Designing a minibinder for a blue copper domain protein

The target is a blue (type 1) copper domain-containing protein from Chloroflexota.

Target sequence: MLSGVPWLTGCGGAAEPIVEMGDGVQFDPLTLTVKVGATVTWQNTSTGMVHTATGDPAAVVDPANVRLPAGAAPWDSGPIRGGGSWSYRFDLPGEYRYCCVPHELAGMVATIVVEP

Starting binder: WLRRLLRSGKSPEEKLRELLDRAEEYYERALEVAFSDRRRRVEYYRLMKRIKRAIKELKRRHPEVFRKFENRPIVRIFRNSPDF

The structures and outcomes described here are predictions from a structural model, plausible but never checked by measurement.

What happens to affinity for the target when Y45->H and N80->G are introduced into the binder? Predicted affinity holds about steady. The smaller histidine keeps tyrosine's contacts with target V61 and L105 but misses E104, which now forms a salt bridge with binder R41. Glycine gives up a hydrogen bond to the backbone of target V25. Gains and losses may offset each other, and the starting design remains the baseline, the best so far.

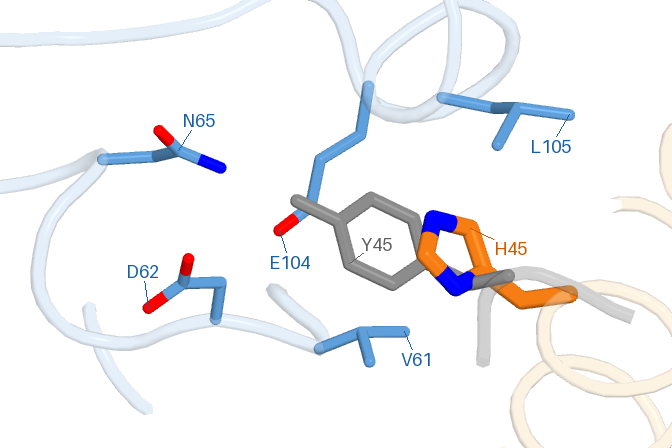
Y45->H, with the old side chain gray, the new one orange, and target V61, E104 and L105 blue. Throughout, dashed lines are the polar contacts of just the one model drawn; only those that persist from model to model count as bonds in the text.

Could P12->A and F78->W cost the binder some of its grip? No, the modelled grip tightens, and both swaps enter the baseline. Where phenylalanine had no lasting contact, tryptophan rests on target A106 and hydrogen bonds to the L105 backbone. Binder R41 also trades target V101 for V61 and pairs with E104. Position 12 stays off the interface, so tryptophan's larger ring and NH donor offer a plausible explanation, though neither swap is tested alone.

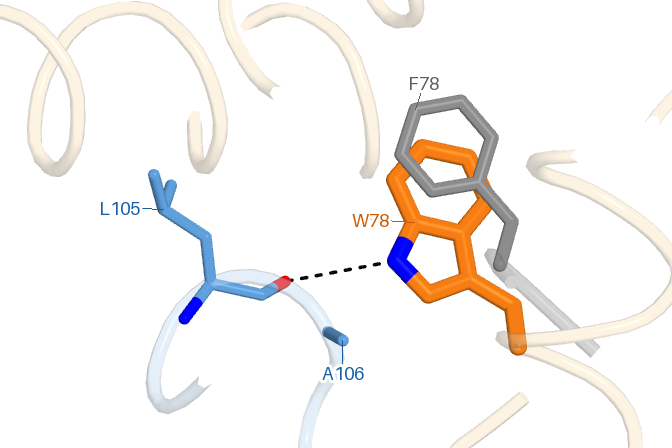
F78->W beside target L105 and A106.

Is the combination of L31->K, R41->E and P82->Q harmful or helpful to the complex? Very harmful in the prediction, which finds no reliable binding arrangement. Lysine puts a charge where leucine met target P102 and H103, and glutamate may repel target E104, arginine's former partner. Binder P82 only grazed the target, but the blame cannot be apportioned.

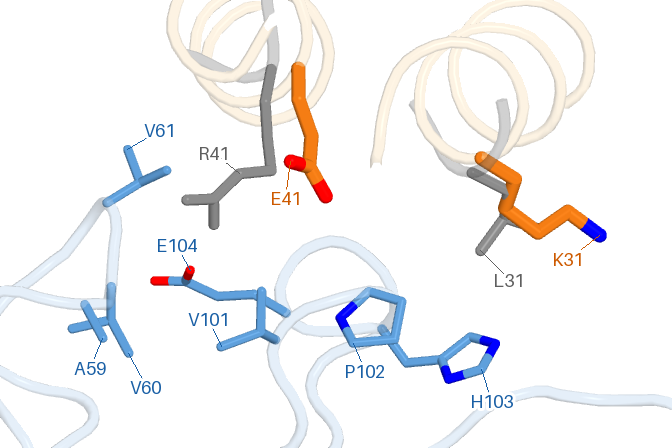
R41->E and L31->K, overlaid on the earlier pose, near target V61, P102, H103 and E104.

Is binding impaired by F35->M? Yes, predicted binding is impaired, and the binder's placement becomes uncertain. From a binder loop, F35 lies against target V50, T52, P79 and P102. Methionine is also hydrophobic, so this largely nonpolar patch seems to prefer a flat, rigid ring to a flexible chain.

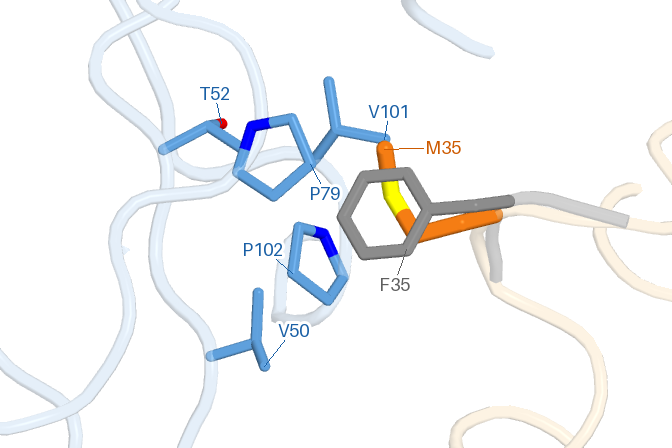
F35->M among target V50, T52, P79 and P102.

Does the variant with R38->L, R41->K and P82->Y improve binding? No, it is a large predicted regression, with no dependable pose. Binder R38 and P82 only brushed the target, whereas R41 engaged target V61, E104 and the A59 backbone. Lysine keeps the charge but may lack the reach for those contacts; the other swaps could also contribute.

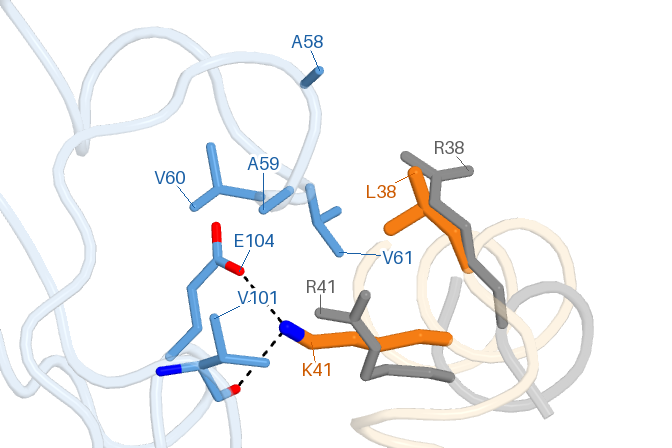
R41->K and R38->L near target A58, A59, V60, V61 and E104.

Does the variant with F35->I and W78->A weaken or strengthen the association? It greatly weakens the computed association, leaving the pose unresolved. Branched isoleucine replaces the ring against target P79 and P102, and alanine cannot supply tryptophan's hydrogen bond to target L105. Either loss could matter.

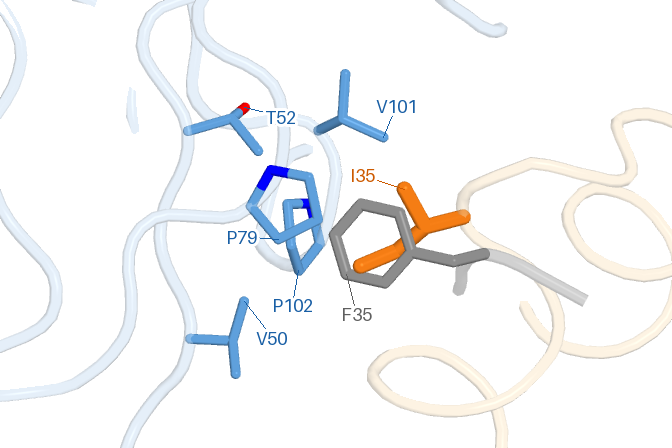
F35->I facing target V50, T52, P79 and P102.

What happens to affinity with Y45->K and W78->M? Predicted affinity falls sharply, and no convincing complex emerges. Binder Y45, on the third helix, lay against target V61, E104 and L105 and hydrogen bonded to D62. Lysine might seem suited to those acidic neighbours, but both swaps replace broad rings with flexible chains that probably cover the nonpolar surface less well.

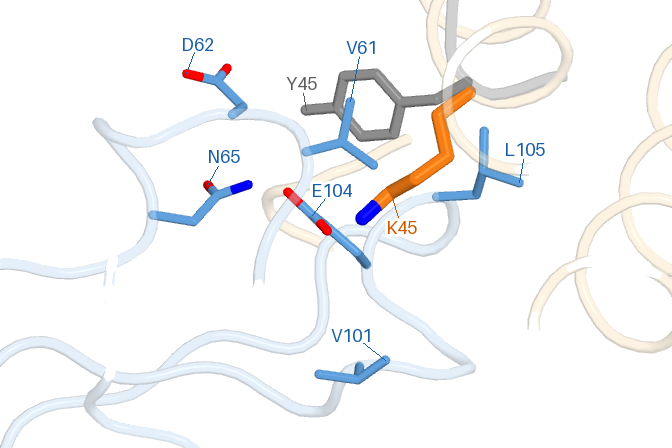
Y45->K, overlaid on the earlier pose, near target V61, D62, E104 and L105.

Could R41->Y loosen the binder's grip? No, the predicted grip tightens greatly, and the swap joins the baseline. The links to target E104 and A59 go, but tyrosine nestles against target V61, P102 and L105 and hydrogen bonds to the backbone of V101, P102 and L105. A ring with a polar tip apparently suits this site better than a charge. Binder R38 takes over the bond to target A59, while binder Y27 replaces A30 and M48 against target L105.

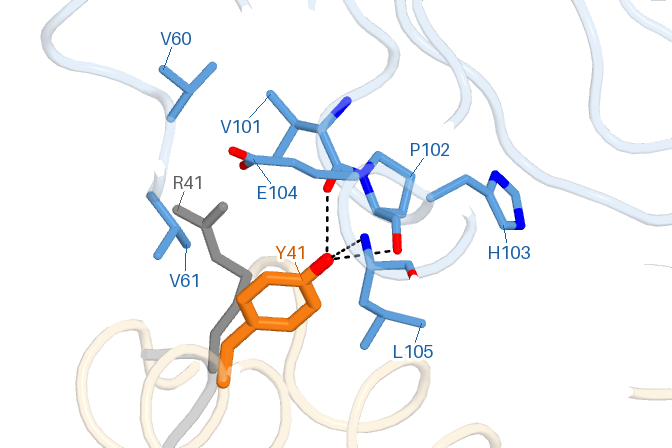
R41->Y among target V61, V101, P102, E104 and L105.

Is F35->N harmful or helpful? It is predicted to be very harmful, with no settled pose. Small, polar asparagine is probably a poor cover for target V50, P79 and P102, which again suggests a need for the ring.

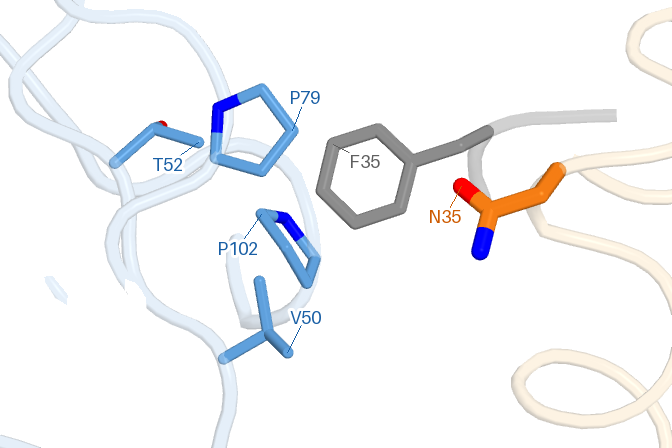
F35->N beside target V50, T52, P79 and P102.

Is binding impaired by Y41->F together with R50->E? Yes, modelled binding is severely impaired. Phenylalanine still touches target V61 and P102, but loses L105 and tyrosine's backbone hydrogen bonds. Binder position 50 has no persistent target contact before or after, so the contacts do not reveal what its charge reversal does.

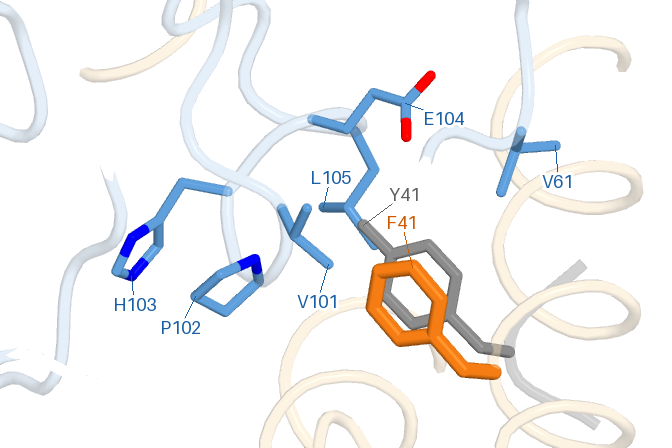
Y41->F near target V61, V101, P102 and L105.

Do R38->V and Y45->M represent an improvement? No, the prediction is a major regression, and the binder cannot be placed reliably. Valine's side chain cannot make arginine's hydrogen bonds to the backbone of target A59 and V60. Methionine removes the ring spanning target V61, E104 and L105. Both may contribute.

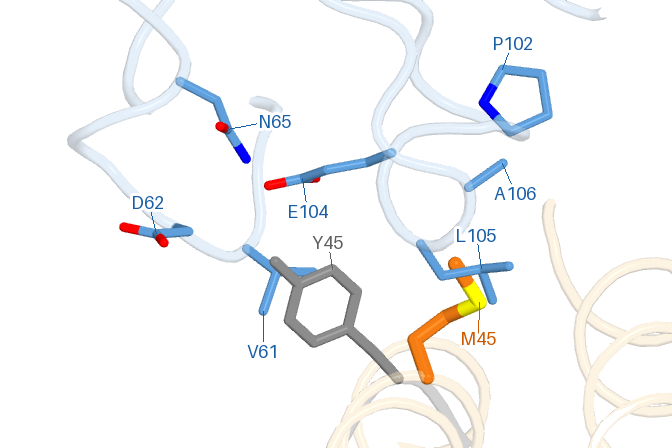
Y45->M, overlaid on the earlier pose, near target V61, E104 and L105.

Do L31->M, F35->L and N80->L weaken or strengthen the association? They are expected to weaken it greatly, with no clear docking position. Binder L31 and F35 both pressed on target P102, and binder N80 met polar target Q26. All the replacements are hydrophobic, which suggests that greasiness cannot substitute for shape here.

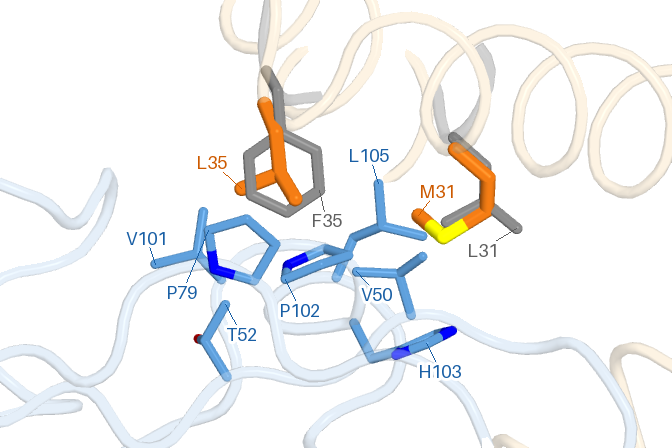
F35->L and L31->M around target V50, T52, P79 and P102.

What happens to affinity when Y41->F is introduced alone? Computed affinity falls. The ring stays on target V61 and P102, and binder M48 picks up the lost contact with target L105, but the backbone hydrogen bonds vanish. The hydroxyl therefore seems useful in this baseline. The drop is milder than when R50->E accompanied it, implying an added cost from that swap in that setting.

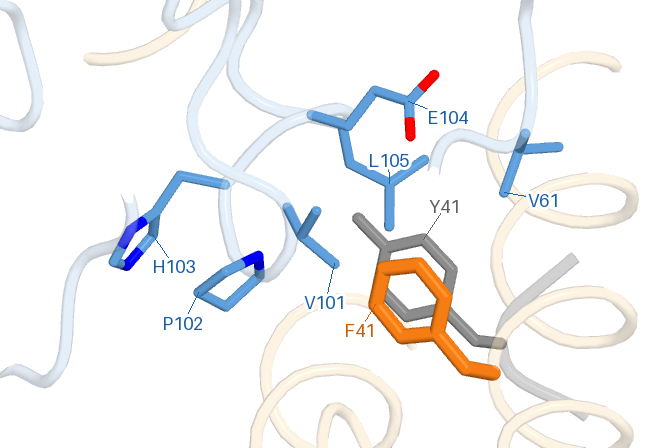
Y41->F beside target V61, V101, P102 and L105.

Could R38->H, Y41->F and R60->D cost the binder some grip? No, the predicted grip tightens, and all three are carried forward. Histidine leans on target A59 and V60 where arginine hydrogen bonded, and phenylalanine sits on target V61 and V101. Binder Y27 gains a hydrogen bond to target H103, and binder K49 reaches target L105. Binder position 60 stays out of contact. Since Y41->F alone was unfavorable, its companions apparently compensate, perhaps by adjusting the fit.

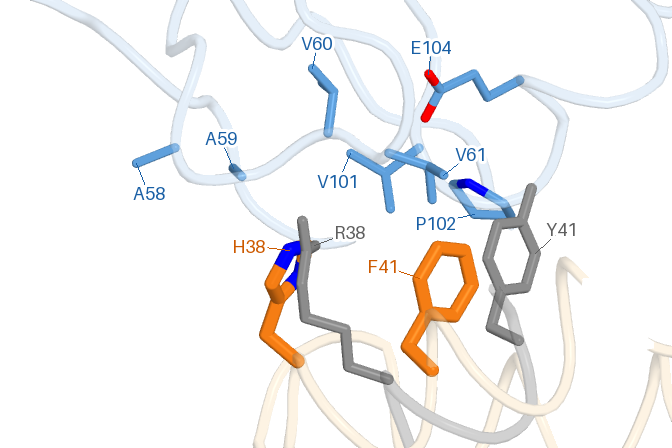
Y41->F and R38->H near target A59, V60, V61 and V101.

Are F35->V, I77->L and W78->F harmful or helpful? Very harmful, according to a prediction that yields no trustworthy pose. Valine offers much less surface to the patch around target P79. On the binder's fifth helix, phenylalanine shrinks the ring that covered target L105 and A106, while I77 had only glancing contacts. The ring changes are the likelier causes.

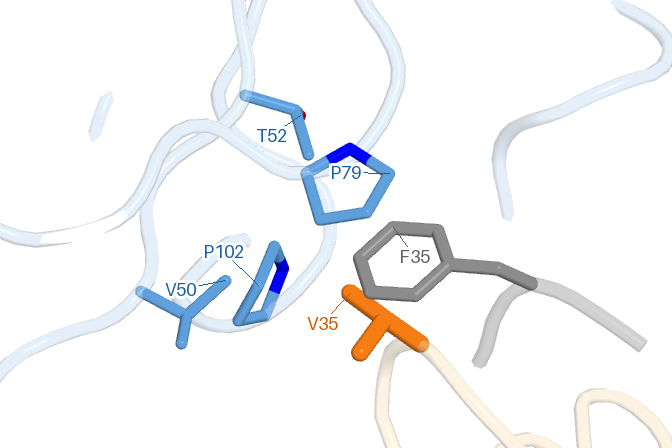
F35->V facing target V50, T52, P79 and P102.

Is binding impaired by H38->R and F41->R? Yes, predicted binding is badly impaired, and the binder shifts. R41 recovers its salt bridge with target E104 but gives up V61 and V101, while binder R38 merely skims the surface. Hydrogen bonds from binder Y27 to target H103 and from binder K52 to target L105 also disappear. The charge pair seems a poor exchange for close packing.

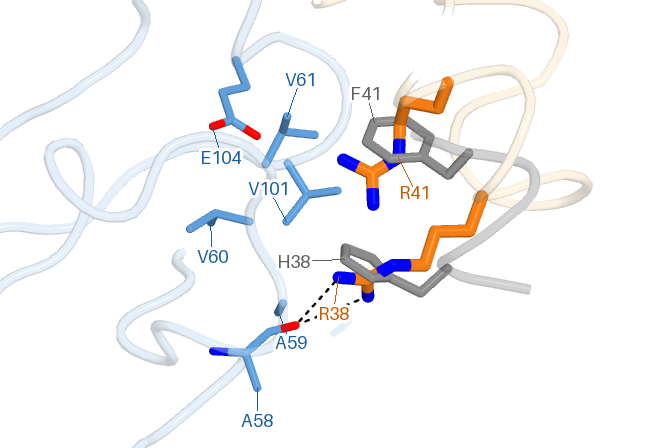
F41->R and H38->R near target A59, V60, V61, V101 and E104.

Does the variant with K49->R and R50->E improve binding? Yes, it is a large predicted improvement, and both swaps join the baseline. Arginine lies on target L105 as lysine did, binder position 50 remains off the interface, and binder S81 gains a hydrogen bond to the backbone of target A106. These modest changes do not fully explain the gain, and neither swap can claim it alone.

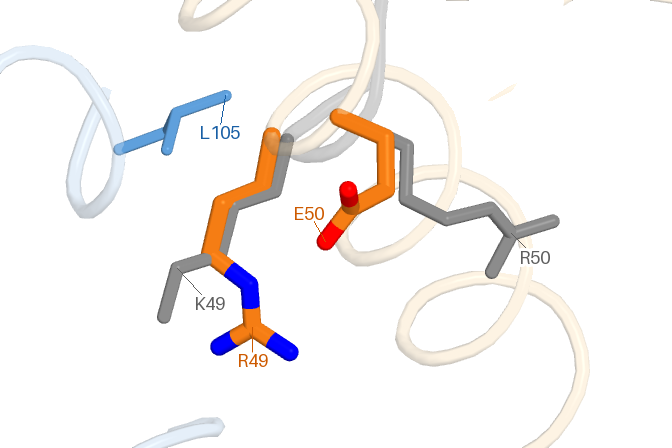
K49->R and R50->E with target L105.

Do L31->M, F41->M and K52->F weaken or strengthen the association? They sharply weaken the modelled association, and the pose becomes indeterminate. Flexible methionines replace the leucine on target V50 and P102 and the ring on target V61 and V101. Phenylalanine's side chain cannot reproduce lysine's hydrogen bond to the target L105 backbone. Any of these could be responsible.

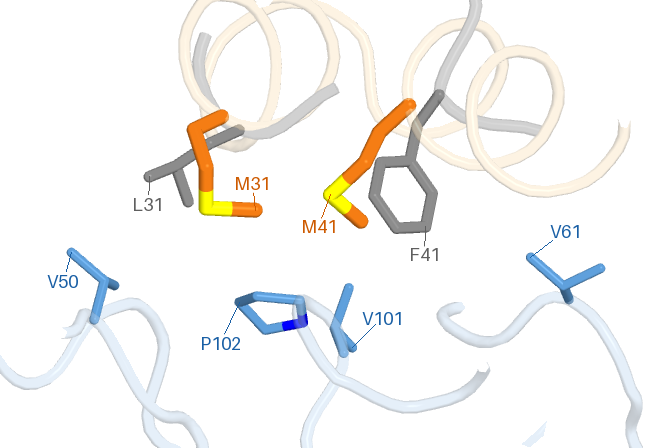
F41->M and L31->M, overlaid on the earlier pose, near target V50, V61, V101 and P102.

What happens to affinity with Y45->F and I77->K? Predicted affinity falls steeply as the binder moves. Lacking its hydroxyl, the ring at 45 leaves target V61, E104 and L105 for V101 and P102, and lysine settles against target H103. Binder L31 and F35 both lose target P102, so the pair seems to disturb packing well beyond the swapped sites.

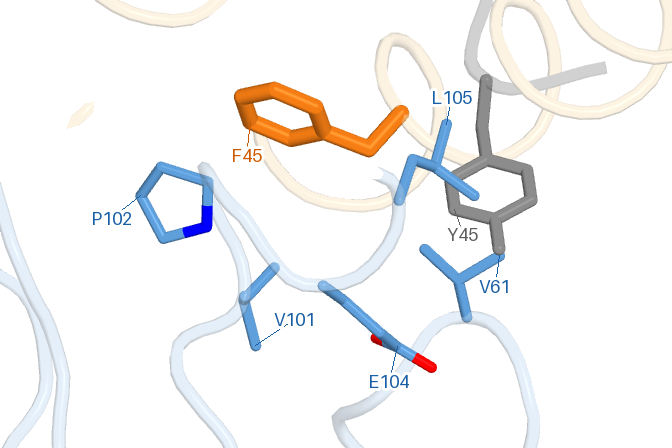
Y45->F among target V61, V101, P102, E104 and L105.

The best design overall carries P12->A, R38->H, R41->F, K49->R, R50->E, R60->D and F78->W, and is predicted to bind far better than the start, with a confidently modelled interface.

Final binder: WLRRLLRSGKSAEEKLRELLDRAEEYYERALEVAFSDHRRFVEYYRLMREIKRAIKELKDRHPEVFRKFENRPIVRIWRNSPDF

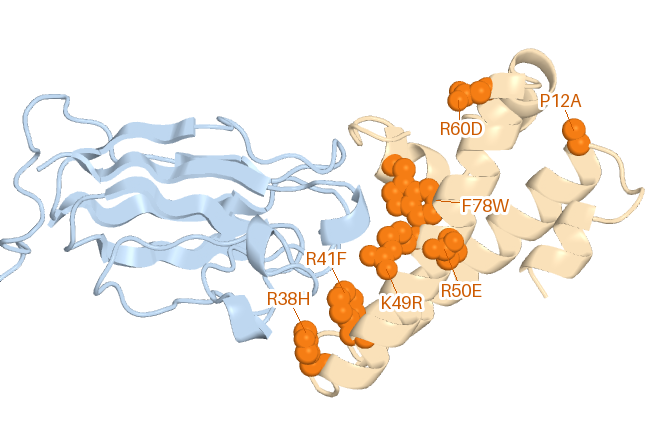
The whole final complex, with the target pale blue, the binder pale orange, and side chains that differ from the start as orange spheres.

For this target, the predictions favor aromatic rings on its nonpolar patches, supported by hydrogen bonds to its backbone. Binder F35 covers target V50, T52, P79 and P102, with binder L31 alongside. Binder Y45 spans target V61, E104 and L105, and binder W78 covers target L105 and A106. Binder position 41 favors a ring against target V61: tyrosine in the R38 background, or phenylalanine when accompanied by H38 and D60. Binder Y27, K52, N80 and S81 add hydrogen bonds, and R49 and E50 are favored as a pair.

The predictions argue against replacing F35 with polar or aliphatic residues, and against trading the ring at 41 for a salt bridge. Nonaromatic residues at 45 and smaller ones at 78 also look risky, although that evidence comes only from combined swaps.